Mutating a minibinder against a Capnocytophaga sputigena protein

The starting design is a 76-residue minibinder that sets its helices and fourth strand against the strands and an adjoining loop of its target, a gliding motility-associated C-terminal domain-containing protein from Capnocytophaga sputigena. All structures and binding outcomes here are computed, not measured.

Target sequence: APQPQPAPQPQPAPQPQPTPQPQPNPSAPTAPTAPTTPTAPTAPTAPTIIYNGVSISNPENYFKVENADDNHPISVFIFDEMGLKVYENSNYGKNGEVFRGYPNIQNMNRSKDLVGTYFYIVTYYKDGQQQTQKGFLYVR

Starting binder: EDLFEFDMVETEDGVEIELDDEQWRYMMRNMGEFKRYLRKKFGKLPEKIKVKVPESIIKNLGLEDGEFEFPFYEPE

A model of the two together, with the target as the first chain:
């Protein structure tokens, strides 16, 4: 019997810590009270999560990058087992353009689904810092 | 039986793997069986693998660094 799809499981991404502010030490370096304390554990922004399961038949199950900084573009590259690019988008998510299991590279049949296993390289910003994540991506 | 004759070393954080071109492609084409093999060999699916990606693949990517960490996780 088919099983219902539960809620997304990936949540325990590492918690990024914000960069502490520069210390305002005067010229007299009385060991200042370290400013570390006012940053309570720093309500860290929610970690960046990549949902790497794509369903050809369910357009809500697309390759998704959540919780990256909104003020920078997200770059997504997807490669087949030979390392050849099948998808590229340097402004991922803009105007709703996301990877739903079809290639967007010139000279590929854009109507042919990419069922199989691929790998991705995603570049994004988090807390003002550029990050790159790599992983496997599954199209079913 | 060891269907995946890869050089694998278990570490504190996962599994380190060195692959040639054929092994990489075999792994990619048979990822479901590879994950099952890992579950059987190590008792659980590692959270990640660290792979020395073959140079031919690195060249196609346009990169110079061939060691990658690939997390394993799947939405349910």
């Amino acid at each position: 019997a088919p099983q219902p799809q539960p809620a997304p499981q990936p949540q325990p991404a590492p918690q990024p810590q914000p960069t502490p502010q520069p210390q305002p030490n005067p010229s007299a370096p009385t060991a200042p009270t370290a400013p570390t304390t006012p940053t309570a554990p720093t309500a860290p922004t929610a970690p960046t999560i990549i949902y790497n399961g794509v369903s050809i038949s369910n357009p809500e199950n697309y390759f998704k990058v959540e919780n990256a900084d909104d003020n920078h573009p997200i770059s997504v590259f997807i490669f087949d087992e030979m390392g050849l690019k099948v998808y590229e988008n340097s402004n991922y998510g803009k105007n709703g353009e996301v990877f739903r299991g079809y290639p967007n590279i010139q000279n590929m049949n854009r109507s042919k689904d990419l069922v199989g296993t691929y790998f991705y390289i995603v570049t994004y910003y988090k807390d003002g810092q550029q990050q790159t994540q790599k992983g496997f991506l599954y199209v079913r | 039986e060891d269907l995946f004759e890869f050089d694998m070393v278990e570490t504190e954080d996962g599994v380190e793997i060195e692959l040639d071109d054929e092994q990489w492609r075999y792994m990619m084409r048979n990822m479901g069986e590879f994950k099952r093999y890992l579950r059987k060999k190590f008792g659980k699916l590692p959270e990640k693998i660290k792979v020395k990606v073959p140079e031919s693949i690195i060249k196609n990517l346009g990169l110079e660094d061939g060691e990658f960490e690939f997390p394993f996780y799947e939405p349910e």

Binder W24, M27, M28, M31 and F70 gather on the target surface around F119 and F136. Binder R29 forms a salt bridge with target E81, and the third helix lies along the target's M82 to L84 loop. Each variant is made from, and compared with, the best design so far, called the template. Mutations always refer to the binder.

Q: F70 rests on target F119, K134, G135 and F136, while Y73 grazes target I50 and N52. How would you describe the impact of F70Q with Y73L?

A: Negative, most likely. L73 makes a backbone hydrogen bond to target N52, but Q70 finds no steady partner. Losing the aromatic ring probably costs packing, though the two mutations are not separated.

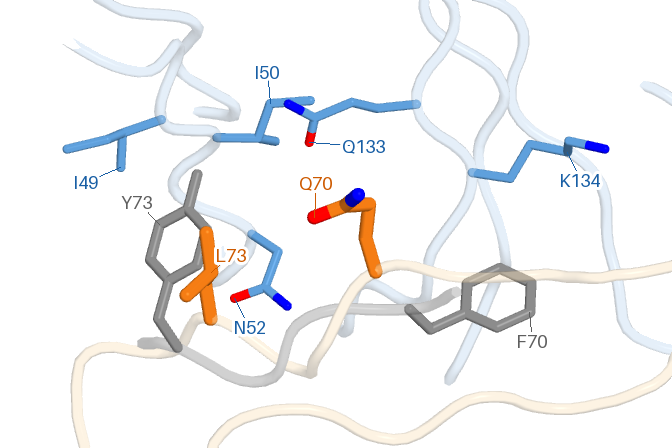
F70Q and Y73L near target I50, N52 and K134, with old side chains gray, new ones orange and target residues blue. The close-ups each come from a single predicted structure, whose polar contacts are dashed; the text follows the consensus of the predictions, so the two can differ.

Q: Binder I49, like F70, lies against target F136. Is my colleague's hunch true, that I49F with F70Y binds more poorly than the template?

A: Yes, according to the prediction. The pose shifts, F49 only brushes target F136, and Y70 keeps the old contacts except target K134. Two enlarged side chains may fit this patch less well.

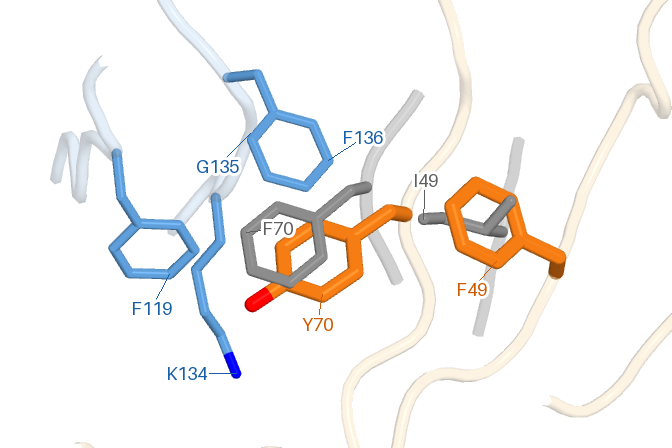
I49F and F70Y beside target F119, K134, G135 and F136.

Q: Y73 makes only glancing contact with target I50 and N52. Is Y73K a stronger binder than the template, or a weaker one?

A: Neither; predicted binding is about the same, and the template stays. K73 has no lasting target contact, which suggests the tyrosine ring contributes little.

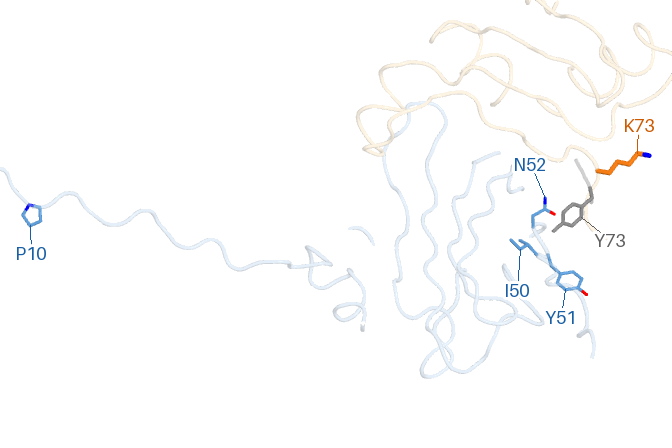
Y73K near target I50, Y51 and N52.

Q: F68 leans on target K134, next to the patch under F70. What does F68S with F70Y do to target engagement?

A: It probably weakens it. The pose moves, S68 scarcely reaches target K134, and Y70 holds target F119 and K134 but leaves G135 and F136. Both mutations give up packing, so either could be responsible.

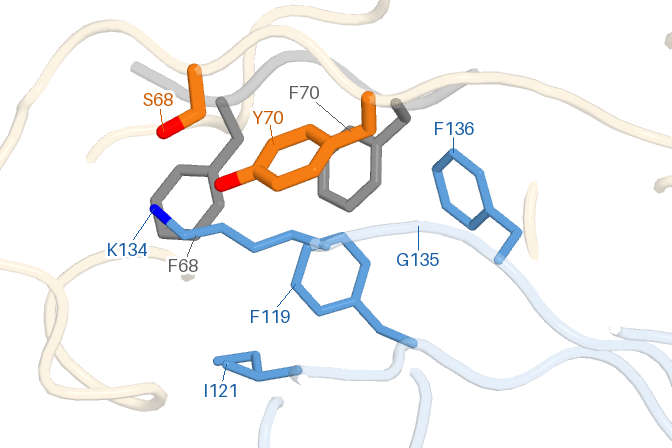
F68S and F70Y with target F119, I121, K134, G135 and F136.

Q: N60 hydrogen-bonds to the backbone of target M82 and touches G83 and L84, while P71 skims target K134 and G135. What is the impact of N60R with P71A?

A: Positive, most likely, and both mutations enter the template. R60 keeps the asparagine's contacts, and A71 forms backbone hydrogen bonds with target K134 and F136. Alanine has the backbone NH that proline lacks, so better strand pairing is a plausible reason, although neither mutation is tested alone.

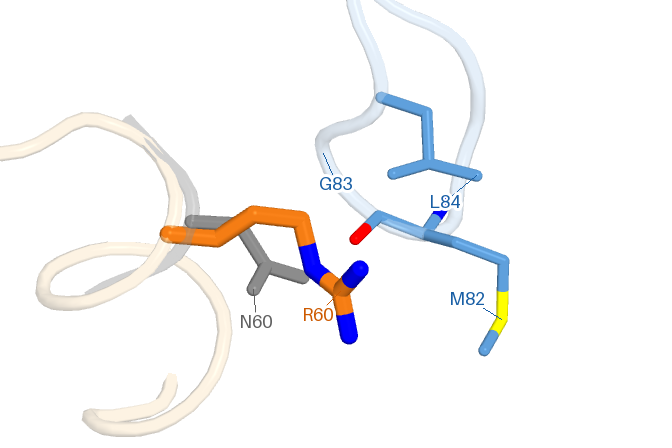
N60R beside target M82, G83 and L84.

Q: E22, in the first helix, has no steady target contact. Does E22K bind more poorly than the template?

A: No, computed binding is comparable, and the template is unchanged. K22 also stays clear of the target, presumably leaving the charge reversal little to act on.

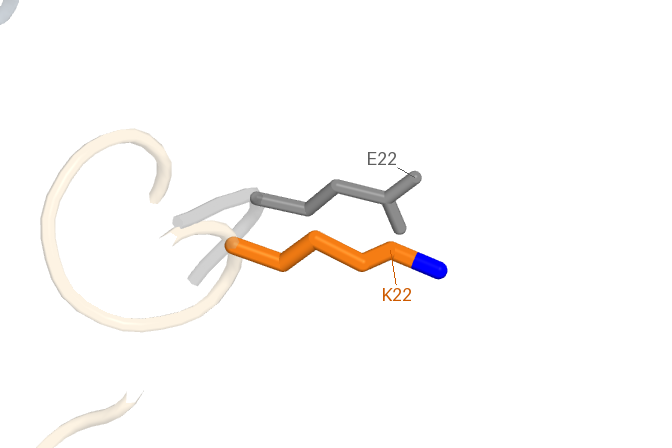
E22K, with no target residue close enough to draw.

Q: Binder I49 touches target F136, and E64 sits in a loop without a target partner. Which better describes I49V with E64A, stronger or weaker?

A: Weaker, in the prediction. Neither new residue holds a target contact, and binder R60 slips off target L84. Valine may be too short to reach target F136, though E64A could also matter.

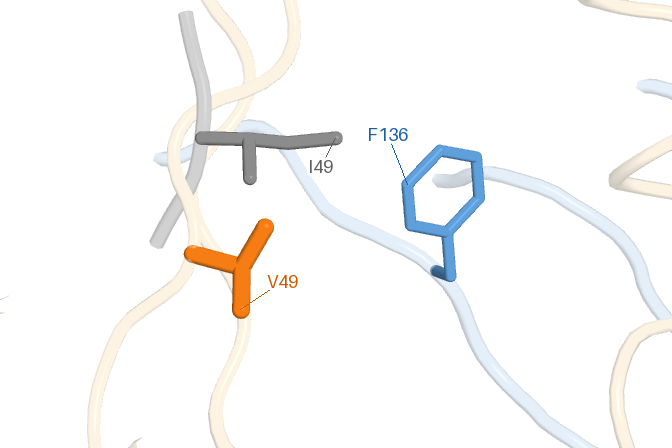
I49V near target F136.

Q: F70 still spans target F119 and K134 to F136. Can you predict the consequence of F70Y alone?

A: Probably much weaker engagement. Y70 retains only target F136, which binder W24 and V51 now touch and F72 leaves. The added hydroxyl seems hard to accommodate in this largely nonpolar site with the surrounding residues as they are.

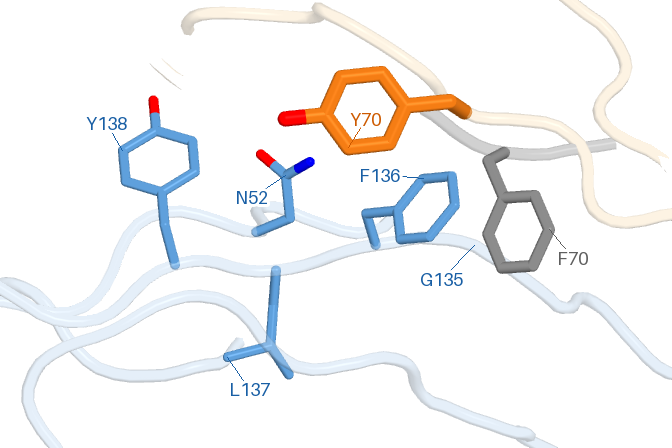
F70Y with target N52, G135, F136, L137 and Y138.

Q: M27 sits on target F136, and A71 pairs with the backbone of target K134 and F136. How does M27K with A71Y affect binding?

A: Negatively, most likely. Y71 preserves the pairing and adds contact with target Q133, but K27 has no steady hold. A charged lysine is probably a poor substitute for methionine against an aromatic ring, though the pair leaves the cause open.

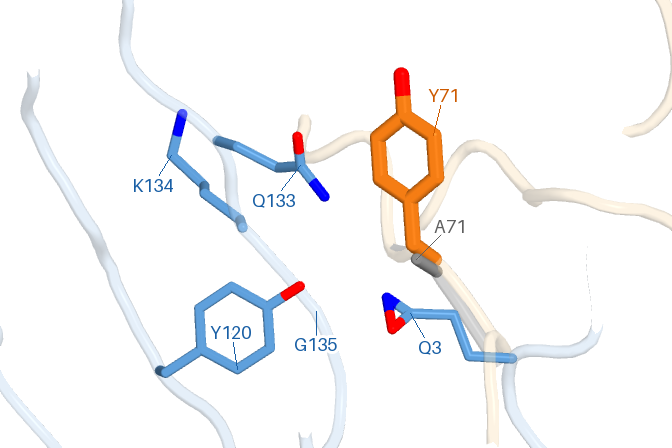
A71Y near target Y120, Q133, K134 and G135.

Q: L61 packs against target F79 and F119, and P75 against target Y51. Is it true that L61W with P75K binds more poorly than the template?

A: Yes, that is the predicted result. W61 additionally reaches target I121, while K75 touches target I49 and Y51 and makes backbone hydrogen bonds with N52 and G53. These gains do not explain the decline; the tryptophan's bulk or the lysine's charge might.

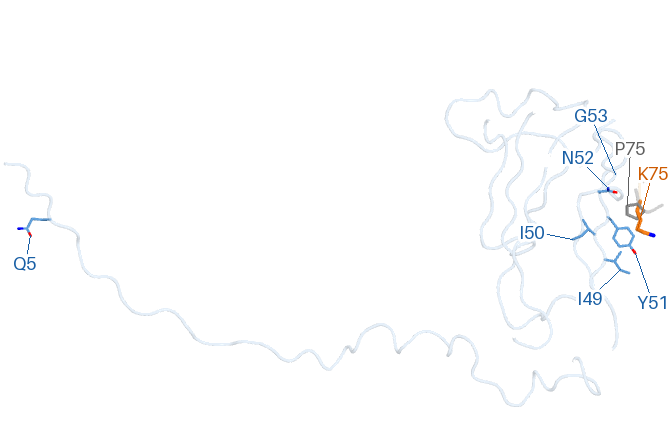
P75K beside target I49, I50, Y51, N52 and G53.

Q: M28 nestles among target E81, T117, Y118, F119 and F136, and F68 lies on target K134. Is M28K with F68Q a stronger binder or a weaker one?

A: A far weaker one, by prediction. No reliable pose emerges, so new contacts cannot be described. Burying a charge at the center of the interface is a likely problem, but removing the F68 ring may contribute.

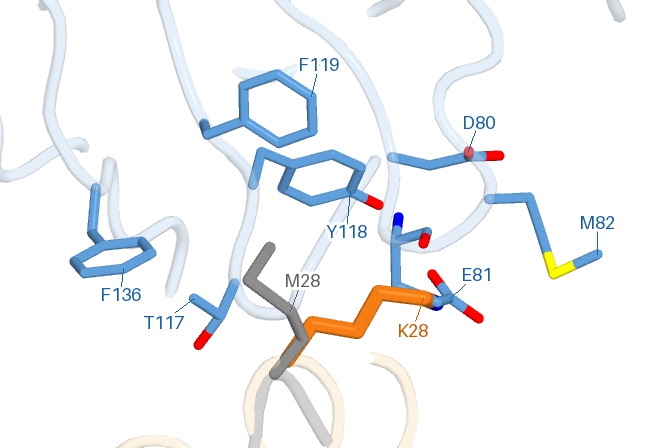
M28K laid onto the earlier pose, among target E81, T117, Y118, F119 and F136.

Q: R29 forms its salt bridge with target E81, and I57 touches target M82 and G83. What follows for engagement from R29M with I57V?

A: Probably weaker engagement. M29 has no steady partner, while V57 keeps target M82 and trades G83 for F119. The missing charge pair is a reasonable suspect, though the smaller valine is not ruled out.

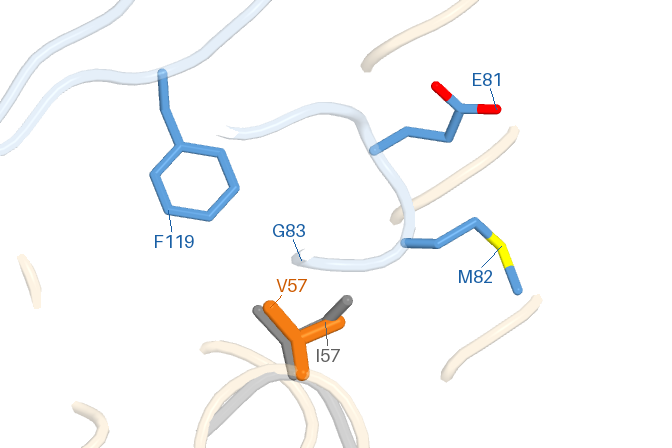
I57V near target E81, M82, G83 and F119.

Q: F70 covers the patch at target F119 and F136, while A71 pairs with the target's backbone. How would you describe the impact of F70Y with A71E?

A: Negligible, most likely, so the template stands. In a shifted pose, Y70 touches only target F136, E71 loses the pairing and grazes target N52, and binder D65 gains a salt bridge with target K134. This rearrangement may offset the cost of F70Y alone, so tyrosine's penalty appears to depend on context.

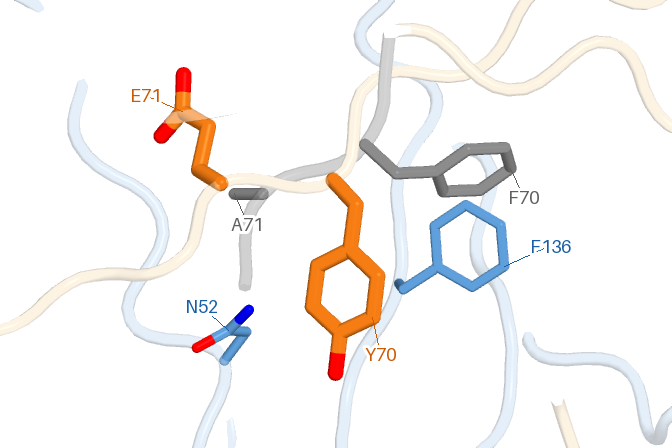
F70Y and A71E with target N52 and F136.

Q: P75 rests on target Y51. Does P75L bind more poorly than the template, as my colleague thinks?

A: No, it is predicted to bind far more strongly, and it becomes the template. L75 keeps target Y51 and adds backbone hydrogen bonds with N52 and G53, while binder Y73 bonds to the backbone of target I50. Removing proline probably frees the tail to pair with the target. K75 makes similar bonds in a variant that fares worse, so either leucine's nonpolar side chain matters too or L61W masks the benefit there.

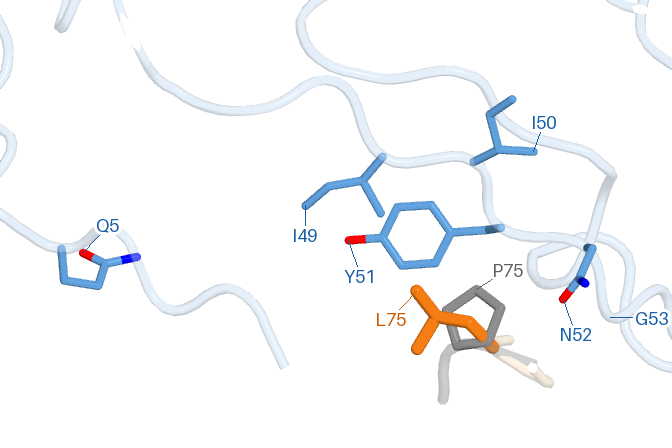
P75L beside target I49, I50, Y51, N52 and G53.

Q: G66 lies in a loop with no steady target contact. Is G66V stronger or weaker than the template?

A: Neither; it is expected to bind equivalently and is not kept. V66 likewise makes no lasting contact, and the loop apparently tolerates the branched side chain.

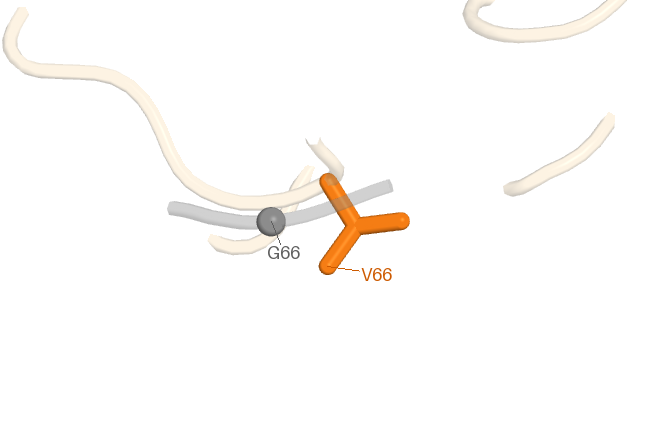
G66V, with no target residue near enough to show.

Q: E69, on the fourth strand, lightly touches target K134. What do you predict for E69Q?

A: Probably much weaker engagement. Q69 gains a backbone hydrogen bond with target K134, but the tail loosens: binder Y73 loses its bond to target I50, E74 leaves target Y138, and L75 loses its backbone pairing with target N52. Glutamate's charge may help position the strand near the target's lysine, though the contacts do not show how.

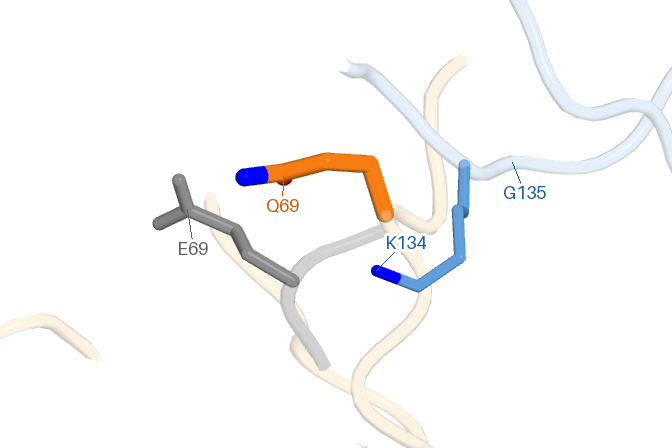
E69Q near target K134 and G135.

The best design overall carries N60R, P71A and P75L. It is predicted to bind far better than the start, with a confidently modelled interface.

Final binder: EDLFEFDMVETEDGVEIELDDEQWRYMMRNMGEFKRYLRKKFGKLPEKIKVKVPESIIKRLGLEDGEFEFAFYELE

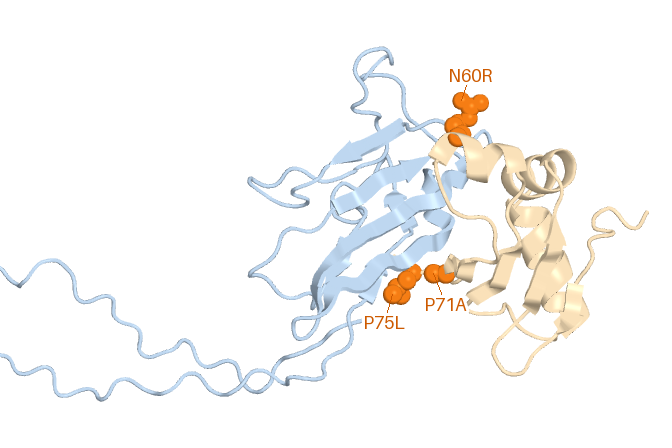
The final complex, with the target pale blue, the binder pale orange and side chains that differ from the start as orange spheres.

The predictions favor nonpolar cover for the target surface around F119 and F136, supplied by binder W24, M27, M28, M31, I49, L61 and F70. Phenylalanine is the safest choice at 70, and variants with lysine at 27 or 28, a resized residue at 49 or tryptophan at 61 all fare worse, though each has a second mutation. Around this core, the predictions support keeping R29 opposite target E81, R60 along the M82 loop, and F68 and the acidic E69 near target K134.

They also favor pairing with the target's backbone, through alanine at binder 71 with target K134 and F136, and leucine at binder 75 with target N52 and G53. Proline looks best avoided at both positions. In the final model, the tail's E74 and E76 also form salt bridges with target R140. Binder positions 22 and 66 tolerate the mutations tried, as does 73 in the starting design.